Designing a Nanobody Against a Rap1a Immunity Protein Domain

How does a binder grip a helical surface whose small alanine and glycine residues offer little to hold, and whose greasy side chains lie among charged ones? This is the problem posed by a Rap1a immunity protein domain-containing protein from Mesorhizobium. All structures and binding outcomes here come from computation, not experiment.

Target sequence: MKSFLISLLISTSFATGVHADTDMGRIKFTVAMLADVPILGDTCSVPAEKKAAASAMLYGIIEVHPDFAYIIDEVQAERLARPLTQKQETTYCPVLIRFLDSVLH

Starting nanobody: QVQLQESGGGLVQAGGSLRLSCAASGSNVRLNVMGWYRQAPGKLRELVAAITRSGRTYYADSVKGRFTISRDNAKNTVYLQMNSLKAEDTAVYYCNALSISETAMPFYWGQGTQVTVSS

Here is the predicted structure of the unmutated complex.
């Protein structure tokens, strides 16, 4: 089984040979990844100042695009319903950290 | 094109205070998140504080209770009030802004202002 919604969101933003037809898809993907930070930031050893920067960006986006708030709810509900195993964290945490490094610059 | 200009840096004794200002000029863009980063010698650049247009604030743990960020949206200016300064606050402080539109999220950076806290 797979988390299709989360996999789809991640794949759409990182597809190197396929650009999203709208930049809106990239902003929605950014919201989805930033929504993981309150849940997995400590688990992934994200520095506190990067967690603060991620929160500032996330809620800066939601002030402009309040109809994207559902993405936060969906991501966090999925993590609550299906917490990552320790092995899955080992795979995912480098992805989250690399994403944060790319967008918080 | 947005230009950010910091001011208010300088030399201060430990326990003292400074107030940094950063004014944005240039294109008529909305600066949705403004903030301050700092880089000390031998360290990576790190967030100090950020503020959204609606006034939500975010702080690094190391400065909570001592620093206060604020902004004046009419002047496109962000301020950092730094109280109870410590030697470890010595760094170059950079103003930062994030503009968010339907299609893009560009960052803008200032050139930096030096803050030096002597013992």
């Amino acid at each position: 089984m797979k988390s299709f919604l989360i996999s789809l969101l991640i794949s759409t933003s990182f597809a190197t040979g396929v650009h999203a037809d709208t930049d809106m898809g990239r902003i929605k993907f950014t919201v989805a990844m930033l929504a993981d930070v309150p849940i997995l930031g400590d688990t992934c050893s994200v520095p506190a100042e990067k967690k603060a920067a991620a929160s500032a960006m996330l809620y800066g986006i939601i002030e402009v695009h309040p109809d994207f708030a559902y993405i936060i709810d969906e991501v966090q509900a999925e993590r609550l319903a299906r917490p990552l195993t320790q092995k899955q964290e080992t795979t995912y945490c480098p992805v989250l950290i690399r994403f944060l490094d790319s967008v918080l610059h | 094109q947005v230009q950010l200009q910091e001011s208010g840096g300088g030399l201060v004794q430990a326990g003292g205070s400074l107030r940094l200002s950063c004014a944005a000029s240039g294109s008529n863009v909305r600066l949705n998140v403004m903030g301050w980063y700092r880089q000390a010698p031998g360290k990576l650049r790190e967030l100090v504080a950020a503020i959204t247009r609606s006034g939500r604030t975010y702080y690094a743990d190391s400065v909570k209770g001592r620093f206060t960020i604020s902004r004046d949206n009419a002047k496109n200016t962000v301020y950092l009030q730094m109280n109870s300064l410590k030697a470890e606050d010595t760094a170059v402080y950079y103003c930062n802004a994030l503009s968010i539109s339907e299609t893009a999220m560009p960052f803008y950076w200032g050139q930096g202002t030096q803050v030096t806290v002597s013992s």

Numbering is sequential along each chain. At the start, the nanobody's CDR1 loop touches target Ala56, CDR2 hydrogen-bonds to target Glu63, and CDR3 covers a nonpolar patch around target Met57 and Ile61. Swaps are always in the binder, and each trial is compared with the template, the best design so far.

Trial 1. The swaps are N32D in CDR1 and M105F and F107H in CDR3. Asn32 grazes target Val64, Met105 rests on target Ile27, Thr30 and Ile61, and Phe107 meets target Met57, Val103, Leu104 and His105. The variant shows a predicted gain in affinity and becomes the template. Asp32 settles against Val64, Phe105 adds Met57 to its partners, and His107 hydrogen-bonds to the backbone of target Val103, although contacts with target His65 lapse. Fuller packing and the new bond may both help, but no swap is isolated.

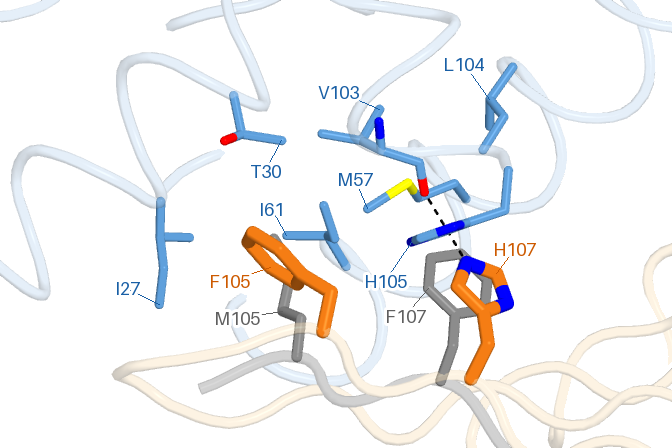
M105F and F107H near target Ile27, Met57, Ile61 and Val103, with old side chains gray, new ones orange and target residues blue. Here and below, any dashes link polar atoms that lie close in one sampled model; the text counts only contacts that most of the models share.

Trial 2. D32R reverses the charge of the CDR1 residue beside target Val64. Under this swap, predicted affinity goes down sharply. The nanobody adopts another pose, in which Arg32 forms a salt bridge with target Asp73 and a hydrogen bond to the backbone of target Ala69. The long cation may fit the original arrangement poorly.

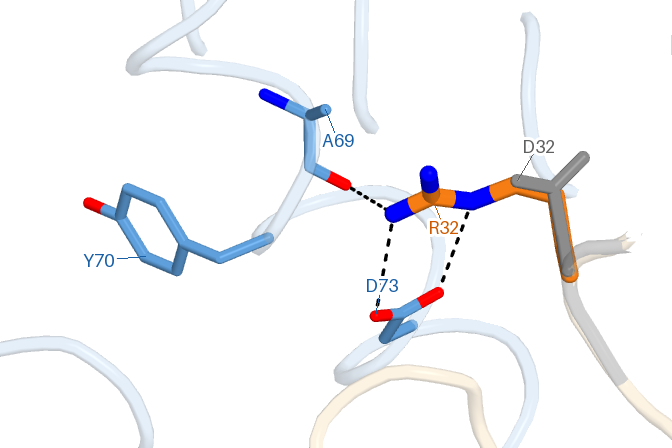
D32R near target Ala69, Tyr70 and Asp73, with the old binder laid onto the new pose.

Trial 3. F105Y adds a hydroxyl to the ring lying on target Ile27, Thr30, Met57 and Ile61. This binder is expected to hold the target about as tightly as the template, which stays. Tyr105 hydrogen-bonds to Thr30 and trades Ile61 for target Val103. The bond may only repay the cost of taking the hydroxyl out of water.

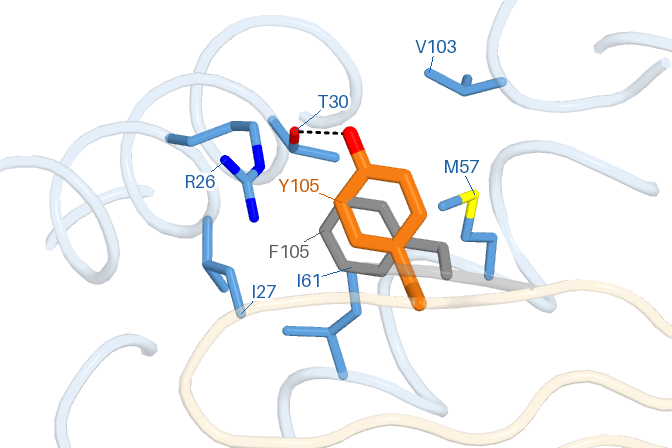
F105Y among target Ile27, Thr30, Met57 and Val103.

Trial 4. E102L and F105I alter two CDR3 residues, the glutamate against target Met24 and the ring on the nonpolar patch. The variant shows essentially no change in computed affinity and is not kept. Ile105 retains only target Ile27 and Ile61, but Leu102 touches Met24 and target His65, and binder Ser101 regains a backbone hydrogen bond to His65. Gains and losses may cancel.

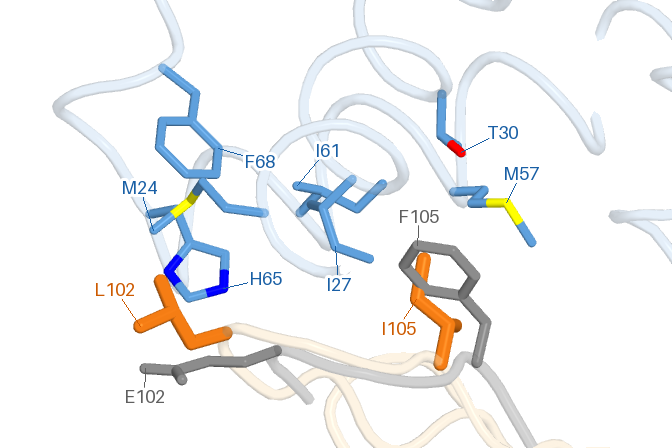
E102L and F105I near target Met24, Ile27, Ile61 and His65.

Trial 5. D32L, I100A and T103A replace residues touching, respectively, target Val64, the target's Gly60, Ile61 and Val64 cluster, and target Asp23. Predicted affinity falls steeply. The complex cannot be modelled reliably, so new contacts are unknown. Shortening Ile100 could leave a hollow over the helix, but either other swap may share the blame.

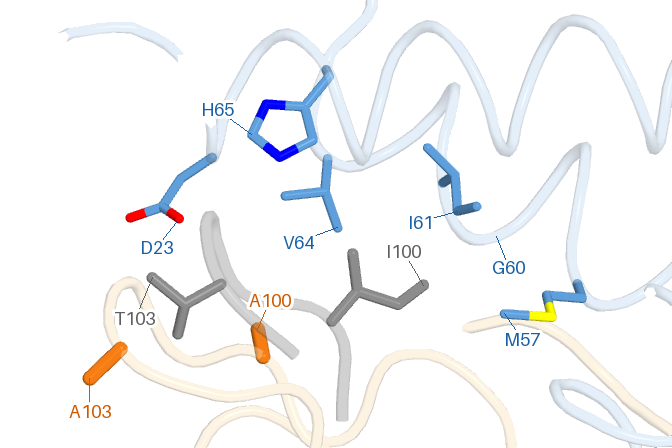
I100A and T103A near target Asp23, Gly60, Ile61 and Val64, with the variant laid onto the earlier pose.

Trial 6. A50N enlarges a CDR2 residue that just reaches target Ala56. The nanobody is predicted to bind much more loosely. Asn50 presses against Ala56, while binder Asp32 loses target Val64 and binder Phe105 loses target Ile27. A methyl group offers an amide no hydrogen bond, and the extra bulk probably disturbs the fit.

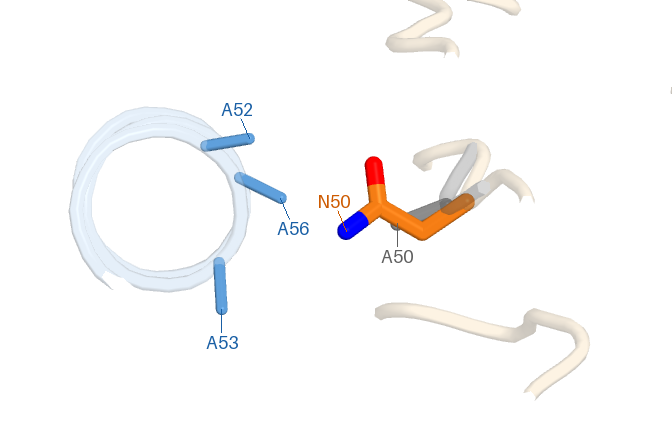
A50N facing target Ala52, Ala53 and Ala56.

Trial 7. Y58I and F105T remove two rings, one in CDR2 against target Ser55 and Ala56, the other on the nonpolar patch. The variant shows a large loss in computed affinity. Ile58 meets target Ala52, Ala56 and Tyr59, Thr105 keeps only target Met57, and binder Val33 leaves Ala56. Small, polar threonine probably covers the patch poorly, though its effect cannot be separated from that of Y58I.

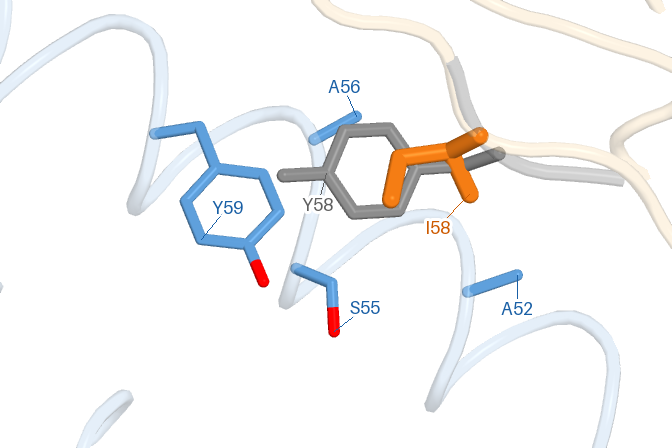
Y58I beside target Ala52, Ser55, Ala56 and Tyr59.

Trial 8. I100V, E102R and F105M change the CDR3 residues over target Gly60, Ile61 and Val64, against target Met24, and on the nonpolar patch. Modelled affinity holds roughly steady, and the template stays. Val100 gives up only Gly60, Arg102 skims the surface, and Met105 touches target Thr30, Met57 and Ile61. Both hydrophobic replacements apparently preserve enough coverage.

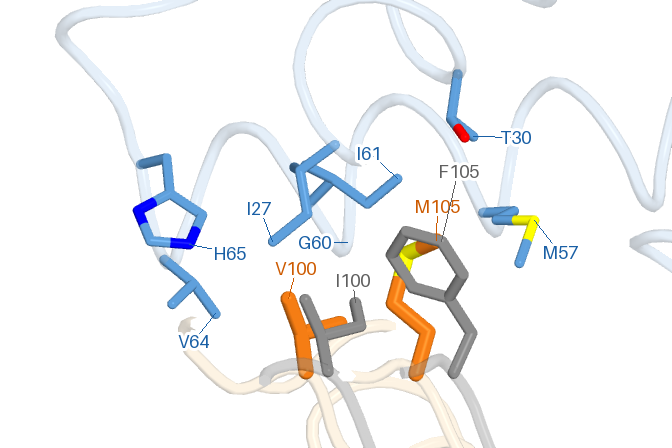
I100V and F105M near target Thr30, Met57, Ile61 and Val64.

Trial 9. R56T shortens the CDR2 side chain lying along target Tyr59. Binding is predicted to be looser. Thr56 misses Tyr59 and only brushes target Glu63, and binder Phe105 slips off target Ile61. Arginine's length and flat, charged tip probably suit an aromatic ring with an acid nearby.

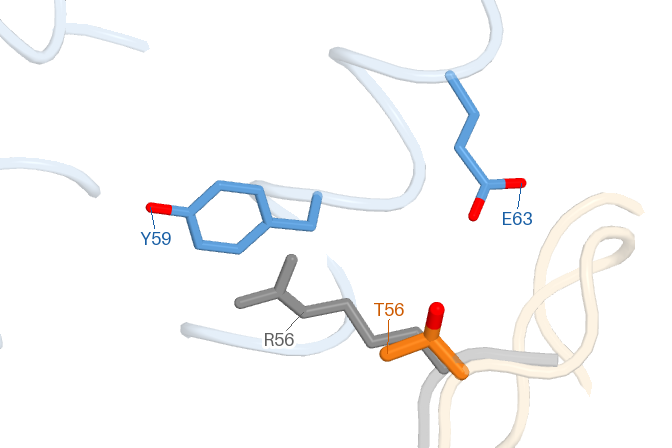
R56T near target Tyr59 and Glu63.

Trial 10. V33I enlarges the CDR1 residue on target Ala56, T103I replaces the threonine against target Asp23, and F105Y returns on the nonpolar patch. The variant suffers a large predicted loss in affinity. Ile33 shifts to target Met57 and Gly60, Ile103 scarcely reaches target Arg26, and Tyr105 repeats its earlier contacts. Since F105Y alone is neutral, suspicion falls on crowding at 33, a lost hydroxyl at 103, or both.

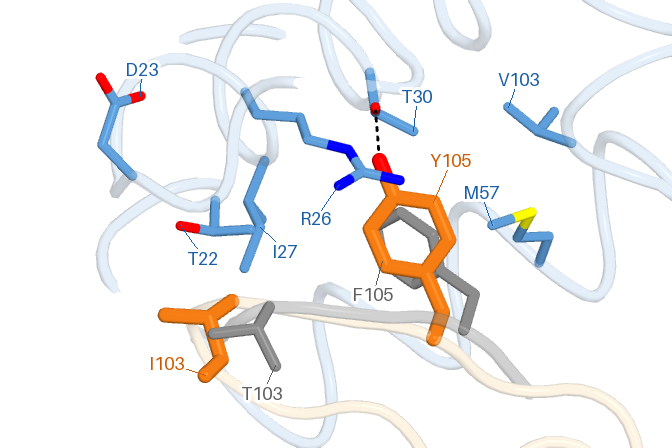
T103I and F105Y near target Asp23, Arg26, Thr30 and Met57.

Trial 11. T52S removes a methyl from the CDR2 threonine that both hydrogen-bonds to and leans against target Glu63. Under this swap, computed affinity goes down. Ser52 keeps the bond but loses the packing, and binder Phe105 loses target Ile61. The methyl probably fills space and steadies the hydroxyl.

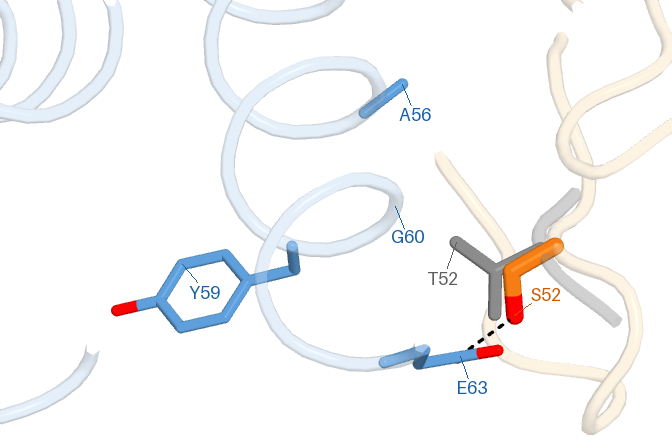
T52S near target Tyr59, Gly60 and Glu63.

Trial 12. L98D, T103E and F105H replace CDR3 residues touching target Met57, target Asp23 and the nonpolar patch, respectively. This binder is predicted to bind far more weakly. Its pose changes, with Asp98 forming a salt bridge to target Lys28, Glu103 meeting target Thr91, and His105 hydrogen-bonding to target Asp36. Polar groups over a greasy surface, and an acid beside Asp23, plausibly disfavor the original site.

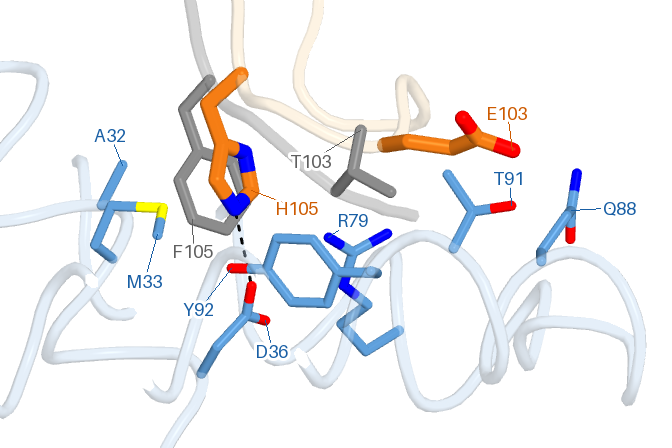
T103E and F105H near target Met33, Asp36 and Thr91, with the old binder laid onto the new pose.

Trial 13. A50P, R53G and Y58W all fall in CDR2, where Ala50 grazes target Ala56, Arg53 grazes target Glu63, and Tyr58 covers target Ser55 and Ala56. The variant shows a loss in modelled affinity. Pro50 sits against Ala56, the Gly53 backbone hydrogen-bonds to Glu63, and Trp58 adds target Tyr59. However, binder Ile100 loses target Val64 and binder Phe105 loses target Ile27, so local gains may come at CDR3's expense.

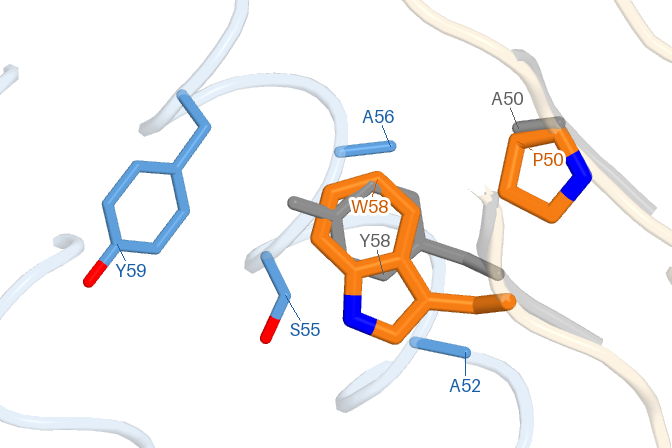
A50P and Y58W near target Ser55, Ala56 and Tyr59.

Trial 14. Y58M, E102D and F105V alter the residues against target Ser55 and Ala56, target Met24, and the nonpolar patch, respectively. Predicted affinity declines. Met58 and Asp102 keep their predecessors' partners, but Val105 reaches only target Ile61, and binder Val33 loses Ala56. Valine may be too short for the patch, although the other swaps could contribute.

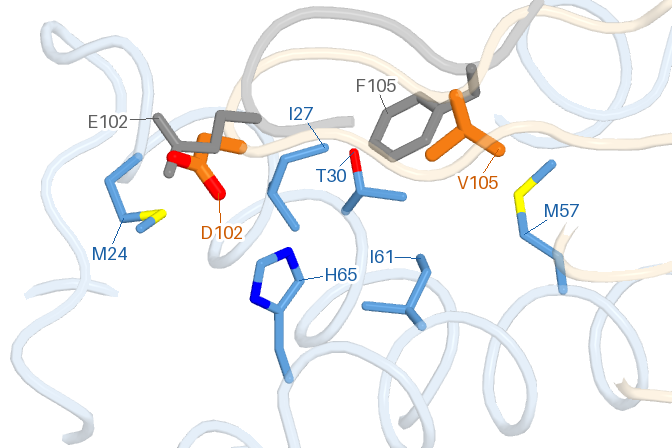
E102D and F105V near target Met24, Ile27, Met57 and Ile61.

Trial 15. S101T and E102P change neighbors in CDR3, where Ser101 lightly touches target Ile27 and His65 and Glu102 rests on target Met24. The binder is expected to hold the target more tightly and becomes the template. Both new residues merely skim the target, and binder Thr103 leaves target Asp23, so contacts do not explain the gain. Proline and branched threonine may stiffen the loop, or removing an acid near Asp23 may help.

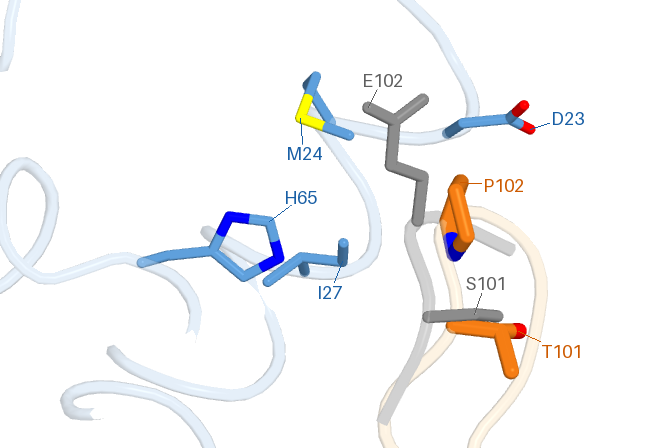
S101T and E102P near target Asp23, Met24, Ile27 and His65.

Trial 16. Y58F removes the hydroxyl from the CDR2 ring against target Ser55 and Ala56. The variant shows a predicted gain in affinity and becomes the template. Phe58 keeps both contacts and adds target Tyr59. The unsuccessful variants carrying Ile58 or Trp58 also reach Tyr59, so that contact guarantees nothing. More likely, phenylalanine preserves the ring's fit while shedding a hydroxyl that had no target partner.

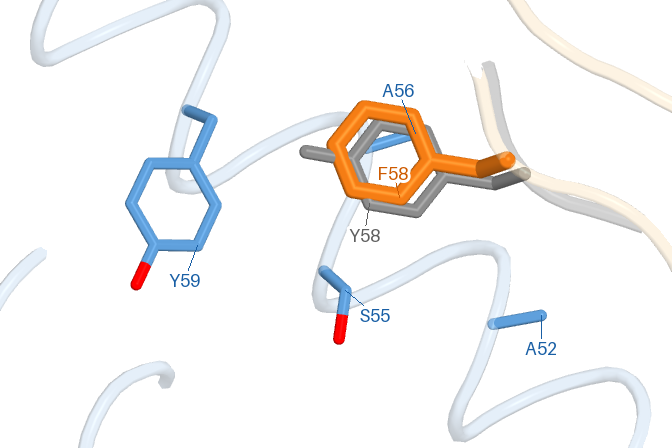
Y58F beside target Ala52, Ser55, Ala56 and Tyr59.

This last template is the best design overall. It carries N32D, Y58F, S101T, E102P, M105F and F107H, has a confidently modelled interface, and is predicted to bind far better than the starting nanobody.

Final nanobody: QVQLQESGGGLVQAGGSLRLSCAASGSNVRLDVMGWYRQAPGKLRELVAAITRSGRTFYADSVKGRFTISRDNAKNTVYLQMNSLKAEDTAVYYCNALSITPTAFPHYWGQGTQVTVSS

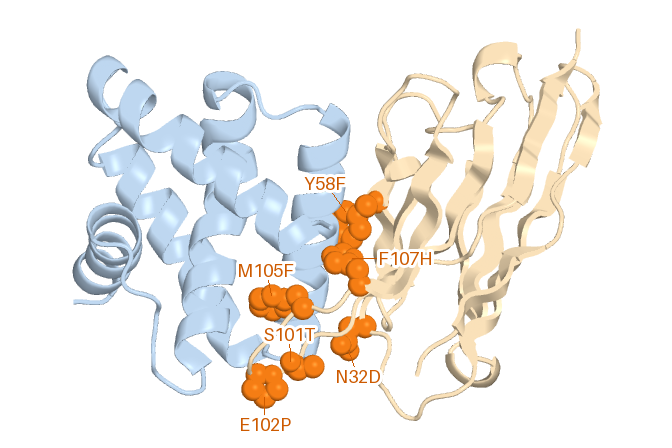
The final complex, with the target pale blue, the binder pale orange and side chains that differ from the start as orange spheres.

The predictions favor a binder that covers the target's nonpolar patch with hydrophobic CDR3 side chains: Leu98 on target Met57, isoleucine or valine at 100 over target Ile61 and Val64, and a sizable residue such as phenylalanine at 105. In CDR2 they favor Thr52 bonded to target Glu63, which binder Ser54 also engages, Arg56 along target Tyr59, and Phe58 over target Ser55 and Ala56. Asp32, Thr101, Pro102 and His107 belong to the preferred design, but their individual contributions are unresolved.

The predictions argue against arginine at binder position 32, a larger residue at 50, and trimming Thr52 or Arg56. With less certainty, because the swaps come in groups, they also discourage extra bulk at 33, acids at 98 and 103, alanine at 100, and short side chains or histidine at 105.